Biochemist: How does an antibody grip a site where greasy leucines sit among acidic side chains? The target is an XRE family transcriptional regulator: MSEPEQLSLGAVIRDARKERGWSQTALGEKSGVSRPTIARVESDSDVTTATLAKIAEALGLTLELKGRG

The starting Fv is: VH: EVQLVQSGAEVKKPGSSVKVSCKASGGSFRNNTFSWVRQAPGQGLEWMGGILVMYNLKNYAQKFQGRVTITADESTSTAYMELSSLRSEDTAVYYCARRNVSKNKGKRYSISWGQGTLVTVSS VL: NFMLTQPHSVSESPGKTVTISCTRSSGNIRSDLNYWYQQRPGSAPTTVIYRNDKRQSGVPDRFSGSIDSSSNSASLTISGLKTEDEADYYCQSAGYFLSKGVFGGGTKLTVL

Backbone model:
Amino acid sequence: MSEPEQLSLGAVIRDARKERGWSQTALGEKSGVSRPTIARVESDSDVTTATLAKIAEALGLTLELKGRG
Amino acid sequence: EVQLVQSGAEVKKPGSSVKVSCKASGGSFRNNTFSWVRQAPGQGLEWMGGILVMYNLKNYAQKFQGRVTITADESTSTAYMELSSLRSEDTAVYYCARRNVSKNKGKRYSISWGQGTLVTVSS
Amino acid sequence: NFMLTQPHSVSESPGKTVTISCTRSSGNIRSDLNYWYQQRPGSAPTTVIYRNDKRQSGVPDRFSGSIDSSSNSASLTISGLKTEDEADYYCQSAGYFLSKGVFGGGTKLTVL
């Protein structure tokens, strides 16, 4: 399935990664987190705000979440 | 039908800042991205950055990183773009563009444009 | 990162058909959503085509959009050309939610 069904943070991250032509492994390497962690984020599984910040930074995005830090 | 109304033309001196507003009416404000696109006289369209309102998630063109700030105010349904350290080459018409990203597939990903805001940077 | 290349200008006679190309330098044209905008002199852009091949509300059906993976391009086709179609036309590729929004350089269409 190439088109996401609905808006979610995981779907946004997956879309941003695909726009750059990056595999989950490549995003993991660029963000300093494991590929399984990337997969969990993209499926909207619970992860820490620190992990989300690393992924957003690797994608060149500015993400402002409540309780960040 | 979403309508976008931008703030009026501005004349600025080099080194100053400008903040352009884009008020959206109609539809849900949260389920949109707002992009800022500029056009220098006689030139093409240049993407500056955008915001996904629901997550306050922003992406800036590298050329403008550090000088551009894009924000959205849900209470007034208004998106903003602020460009600092203005130079003469920043003279352009600045457009906002809104894209629907809701799950309603009918008009999903369609784009509406604001009327443009002329910003003139001169000494 | 990629670029979108459009012809600088095209011209054609009223009643004829014109196709404006938009060629993507790297990656696959199908990886993103592709758009076409019309801009008349002194006016804001208006959306003609969104999501590769959907006409924006109010756009006549003589405007059509397509993509072609083999040439890695998007195309805008205008049949039954009218003098009112004379404008600049821009293509854009963008992700589904939030992306760079790469624009082509624009094509000036002249209807003679």

Structural biologist: It must cover hydrophobic surface without stranding charges away from water. All structures and binding effects here are computed, not measured. Numbering is sequential along each chain; binder residues are marked heavy or light, and the rest are the target's.

Biochemist: Take light G95Y+Y96A. The glycine grazes D15 and E19; the tyrosine contacts E3, P4 and D15. Is it worth pursuing?

Structural biologist: No, predicted binding is far worse, with no reliable placement. Crowding or lost aromatic contact could be responsible.

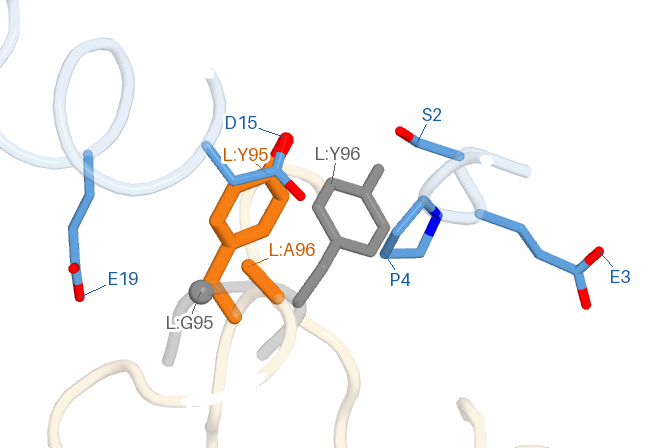
Light G95Y+Y96A near E3, P4, D15 and E19, with old side chains gray, new ones orange and target residues blue. These views use one predicted model apiece and draw its polar contacts as dashes; the text follows the consensus of the predictions, so the two can differ.

Biochemist: From the start again, heavy Y55F+N56S+R108G + light Y96R. The old heavy residues hydrogen-bond to the L9 backbone, E64 and the P4 backbone, respectively; light Y96 meets E3, P4 and D15. Stronger or weaker?

Structural biologist: Stronger in the model, making it the running best. The pose shifts: heavy F55 lies along L7, S8 and L9, heavy S56 pairs backbones with E64, heavy G108 loses contact, and light R96 meets E5. Heavy V101 also reaches L7. The new fit may help, but no mutation earns individual credit.

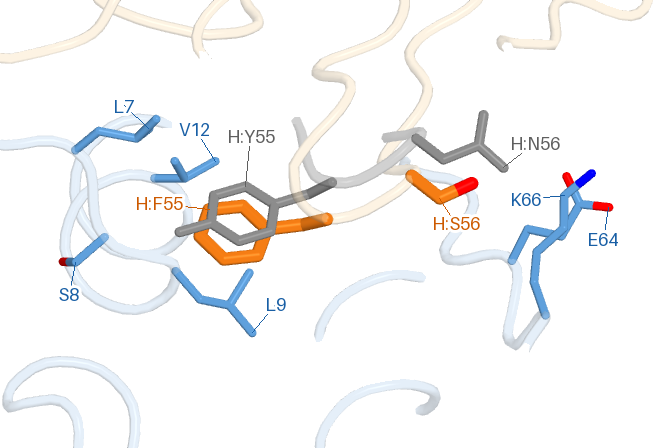
Heavy Y55F+N56S beside L7, S8, L9 and E64.

Biochemist: Heavy K58N+K103V replaces one lysine that salt-bridges E64 and another touching Q6. I claim it beats the running best. Agree?

Structural biologist: Disagree; it is predicted to bind worse. Heavy N58 keeps a backbone bond to T62 but loses the bridge, while heavy V103 contacts P4, E5 and Q6. These contacts don't settle the cause.

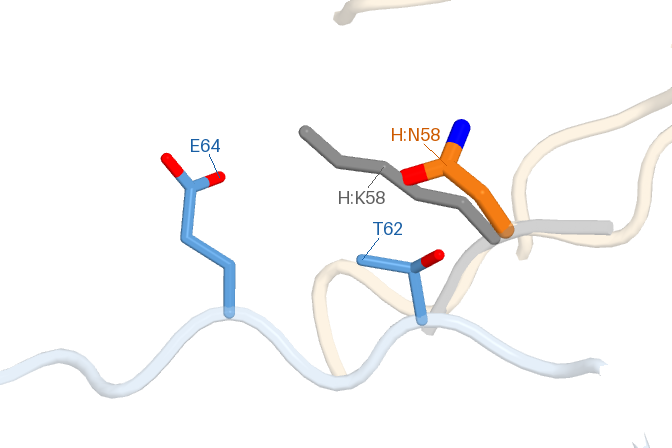
Heavy K58N beside T62 and E64.

Biochemist: Is heavy L52N+L57Y + light L33T worth pursuing? Heavy L52 covers L7 and V12, heavy L57 covers L61 and L63, and light L33 has no stable partner.

Structural biologist: No, computed binding is far worse and the pose uncertain. Asparagine probably suits that greasy patch poorly, and tyrosine may be too bulky.

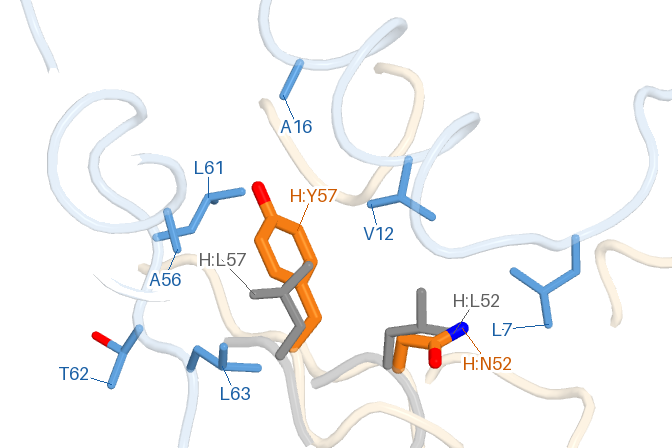
Heavy L52N+L57Y laid onto the earlier pose, near L7, V12, L61 and L63.

Biochemist: Does heavy F55L+N59I + light L33V+R96Y strengthen the complex? Heavy F55 spans L7 to L9, heavy N59 touches L61, light L33 is unengaged, and light R96 meets E5.

Structural biologist: It weakens it greatly in the prediction, leaving no dependable pose. Losing the broad heavy F55 ring is one possible cause.

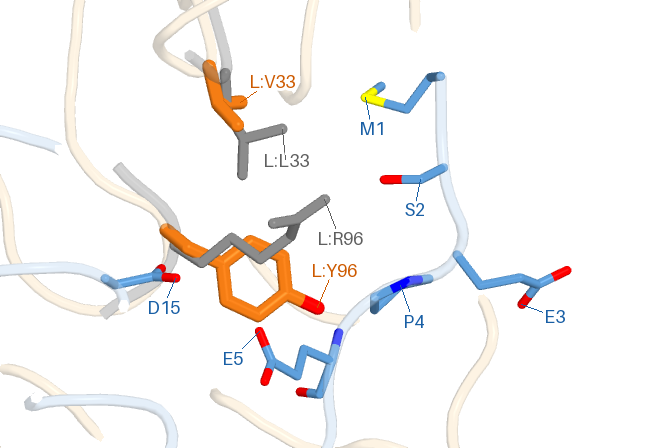
Light L33V+R96Y laid onto the earlier pose, near M1 through E5.

Biochemist: Heavy L52R+L57I+K58H+V101D changes both interface leucines, the lysine bridging E64 and the valine on L7. Suppose I call it a better binder?

Structural biologist: I disagree; expected binding is far worse, with no settled arrangement. Burying charges beside L7 is plausibly costly.

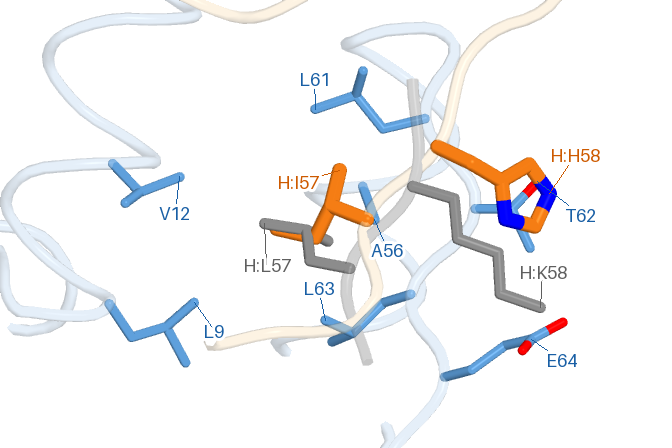
Heavy L57I+K58H near L61 through E64.

Biochemist: What about heavy K58A + light F97Y? The lysine bridges E64; the phenylalanine contacts E5, L7, A11, V12 and D15. Worth pursuing?

Structural biologist: Yes, it is predicted to bind better and becomes the running best. Heavy A58 keeps the T62 backbone bond, and light Y97 keeps all those partners except E5. Heavy Y60 now hydrogen-bonds to E64, perhaps compensating for the bridge, and heavy F55 reaches V12.

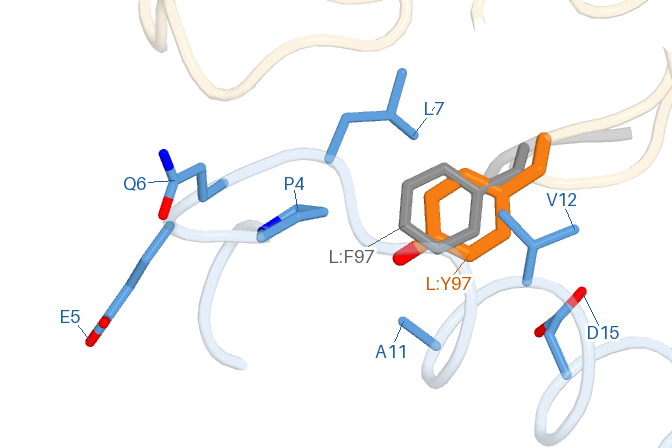
Light F97Y against L7, A11, V12 and D15.

Biochemist: In heavy I51L+S102G + light L33Y, the isoleucine only brushes E64, and the other two lack steady partners. Does the complex strengthen or weaken?

Structural biologist: The modelled complex strengthens, so these mutations carry forward. Heavy L51 rests against E64, and heavy G102 skims L7. Light Y33 contacts M1 and bonds to the S2 backbone, while light R30 and light R96 also engage M1. Securing the target's N-terminus likely contributes.

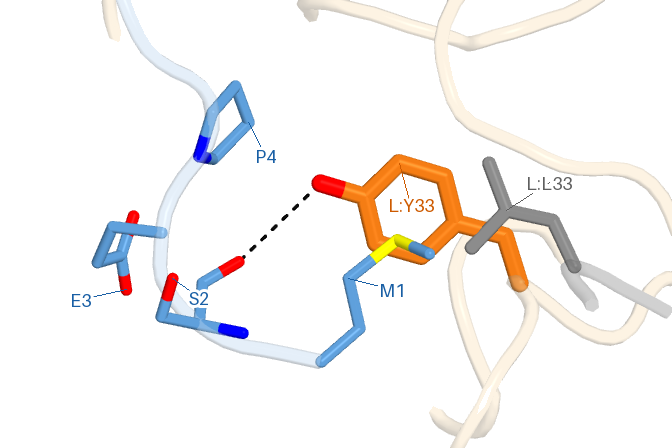
Light L33Y beside M1 and S2.

Biochemist: Heavy V101L + light Y97N alters the valine on L7 and the ring over L7, A11, V12 and D15. A better binder: agree or disagree?

Structural biologist: Disagree; the prediction is far worse, without a trustworthy pose. Asparagine probably cannot replace the ring's hydrophobic coverage, though the larger leucine may also crowd L7.

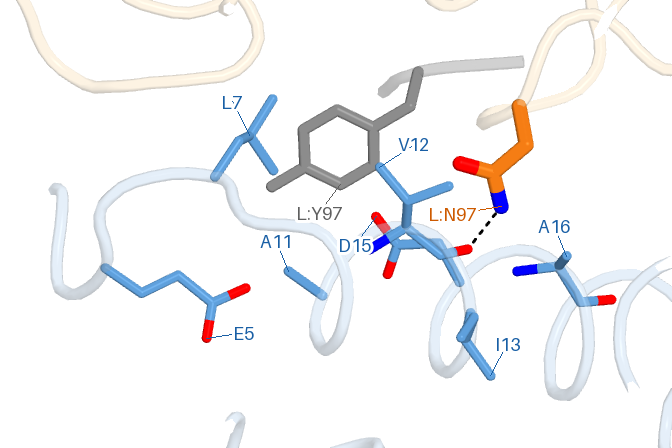
Light Y97N near L7, A11, V12 and D15.

Biochemist: Heavy F55Y + light Y97F restores the original rings at two positions touching L7 and V12. Worth pursuing?

Structural biologist: Not for binding, which is predicted to be about unchanged; the running best stays. Heavy Y55 regains its L9 backbone bond, and light F97 touches E5. The rings seem to matter more than their hydroxyls, although opposing effects could cancel.

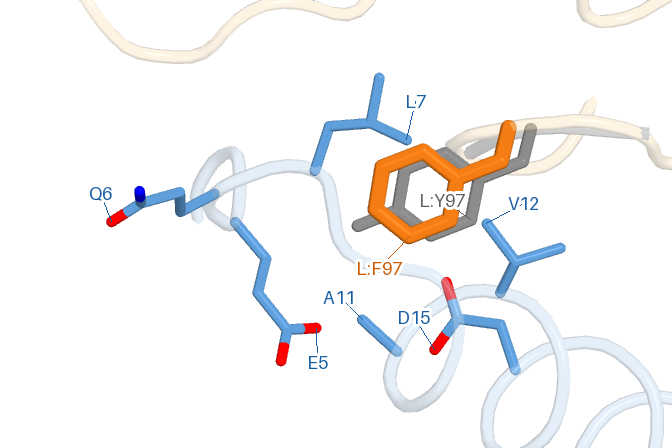
Light Y97F near E5, L7, V12 and D15.

Biochemist: Consider heavy A58R+G102S+K103G+Y109G. In order, the old residues bond to the T62 backbone, graze L7, graze Q6 and lean on P4. Stronger or weaker?

Structural biologist: Weaker, as computed. Heavy R58 salt-bridges E64, but the pose shifts: heavy Y60 leaves T62 and E64, heavy L52 leaves L7, and neither new glycine holds the target. Those losses apparently outweigh the bridge.

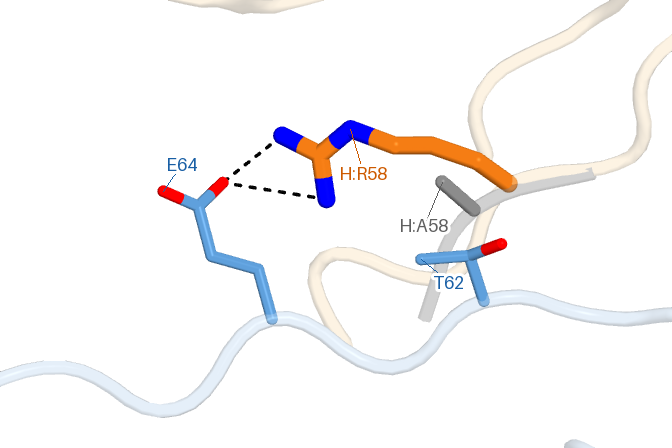
Heavy A58R beside T62 and E64.

Biochemist: Now heavy A58K+K103R + light R96P+Y97F. The heavy residues meet T62 and Q6, light R96 holds M1 through E3, and light Y97 covers the V12 patch. Would you agree it binds better?

Structural biologist: No, predicted binding is far worse, and no clear pose emerges. Proline cannot supply arginine's side-chain hydrogen bonds and may distort the loop.

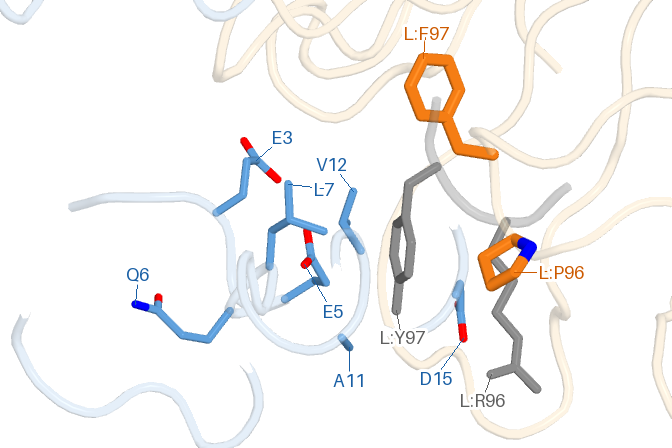
Light R96P+Y97F near E3, E5, L7 and V12.

Biochemist: Is heavy M54I+A58R + light G101W worth pursuing? The methionine touches L7, the alanine pairs with T62, and the glycine has no regular contact.

Structural biologist: No, it is expected to bind worse. Heavy I54 scarcely reaches L7, and light W101 finds no partner. Heavy R58 bridges E64 while heavy Y60 again lets go, suggesting that they compete.

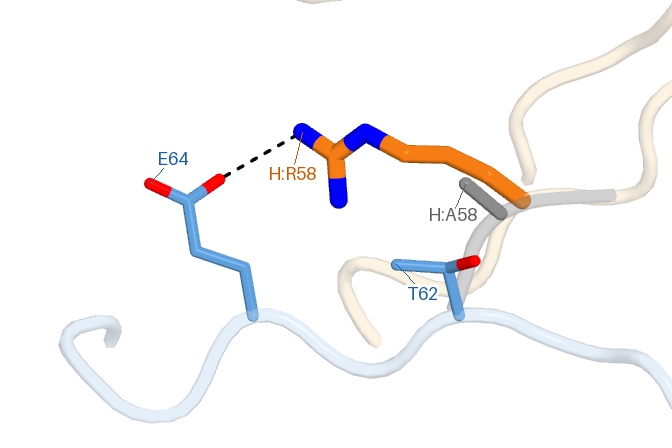
Heavy A58R with T62 and E64.

Biochemist: Heavy F55N+S56N+A58L replaces the ring on L7, S8, L9 and V12, and the backbone partners of E64 and T62. Does that strengthen or weaken things?

Structural biologist: It sharply weakens the modelled complex, leaving its geometry unresolved. I suspect the lost ring, though it isn't changed alone.

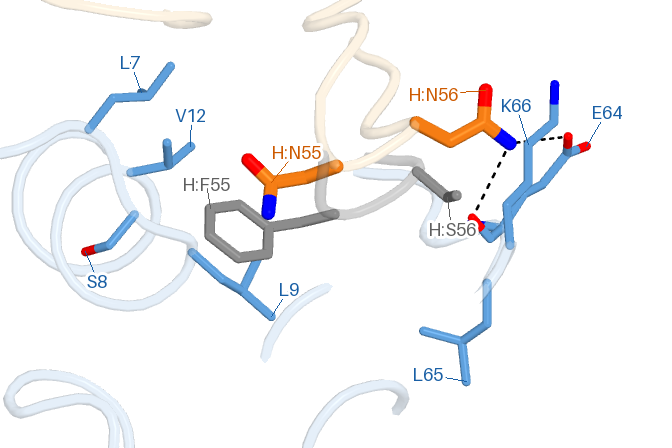
Heavy F55N+S56N near L7, L9, V12 and E64.

Biochemist: Heavy F55P+A58L + light G95A+Y97N changes both rings on L7 and V12, the T62 partner and a glycine brushing M1. Better than the running best, agreed?

Structural biologist: No, it is computed to bind far worse, with no credible placement. Removing both rings probably strips away much of the hydrophobic contact.

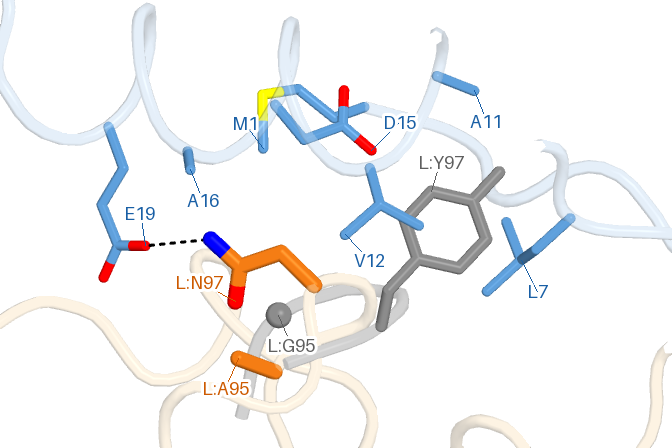
Light G95A+Y97N near M1, L7, V12 and D15.

Biochemist: Which design is best overall?

Structural biologist: The one carrying heavy I51L+Y55F+N56S+K58A+S102G+R108G + light L33Y+Y96R+F97Y. It is predicted to bind far better than the start, with a confidently modelled interface: VH: EVQLVQSGAEVKKPGSSVKVSCKASGGSFRNNTFSWVRQAPGQGLEWMGGLLVMFSLANYAQKFQGRVTITADESTSTAYMELSSLRSEDTAVYYCARRNVGKNKGKGYSISWGQGTLVTVSS VL: NFMLTQPHSVSESPGKTVTISCTRSSGNIRSDYNYWYQQRPGSAPTTVIYRNDKRQSGVPDRFSGSIDSSSNSASLTISGLKTEDEADYYCQSAGRYLSKGVFGGGTKLTVL

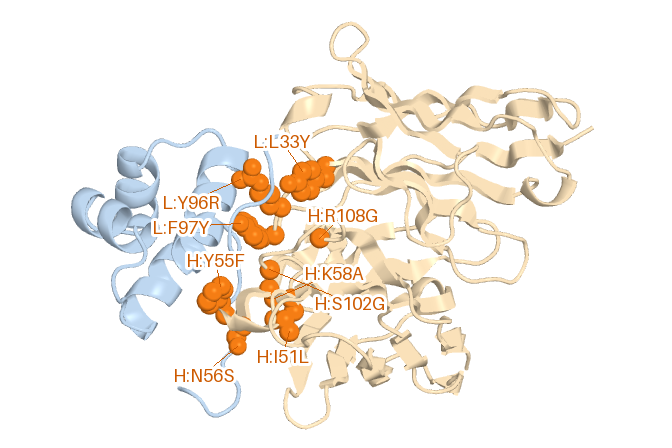
The final complex, target pale blue and binder pale orange, with side chains that differ from the start as orange spheres.

Biochemist: So what does this target want?

Structural biologist: The predictions favor aromatic rings at heavy 55 and light 97 around L7 and V12, supported by hydrophobic heavy L52, heavy M54 and heavy V101, with heavy L57 against L63. They favor small residues at heavy 56 and heavy 58, pairing backbones with E64 and T62 while heavy Y60 reaches E64. At the N-terminus, light Y33 and light R96 supply packing and hydrogen bonds.

Because mutations come in groups, the warnings are inferences: avoid small polar or charged residues on the hydrophobic patch, proline in the contacting loops, and an E64 salt bridge gained at the cost of neighboring contacts.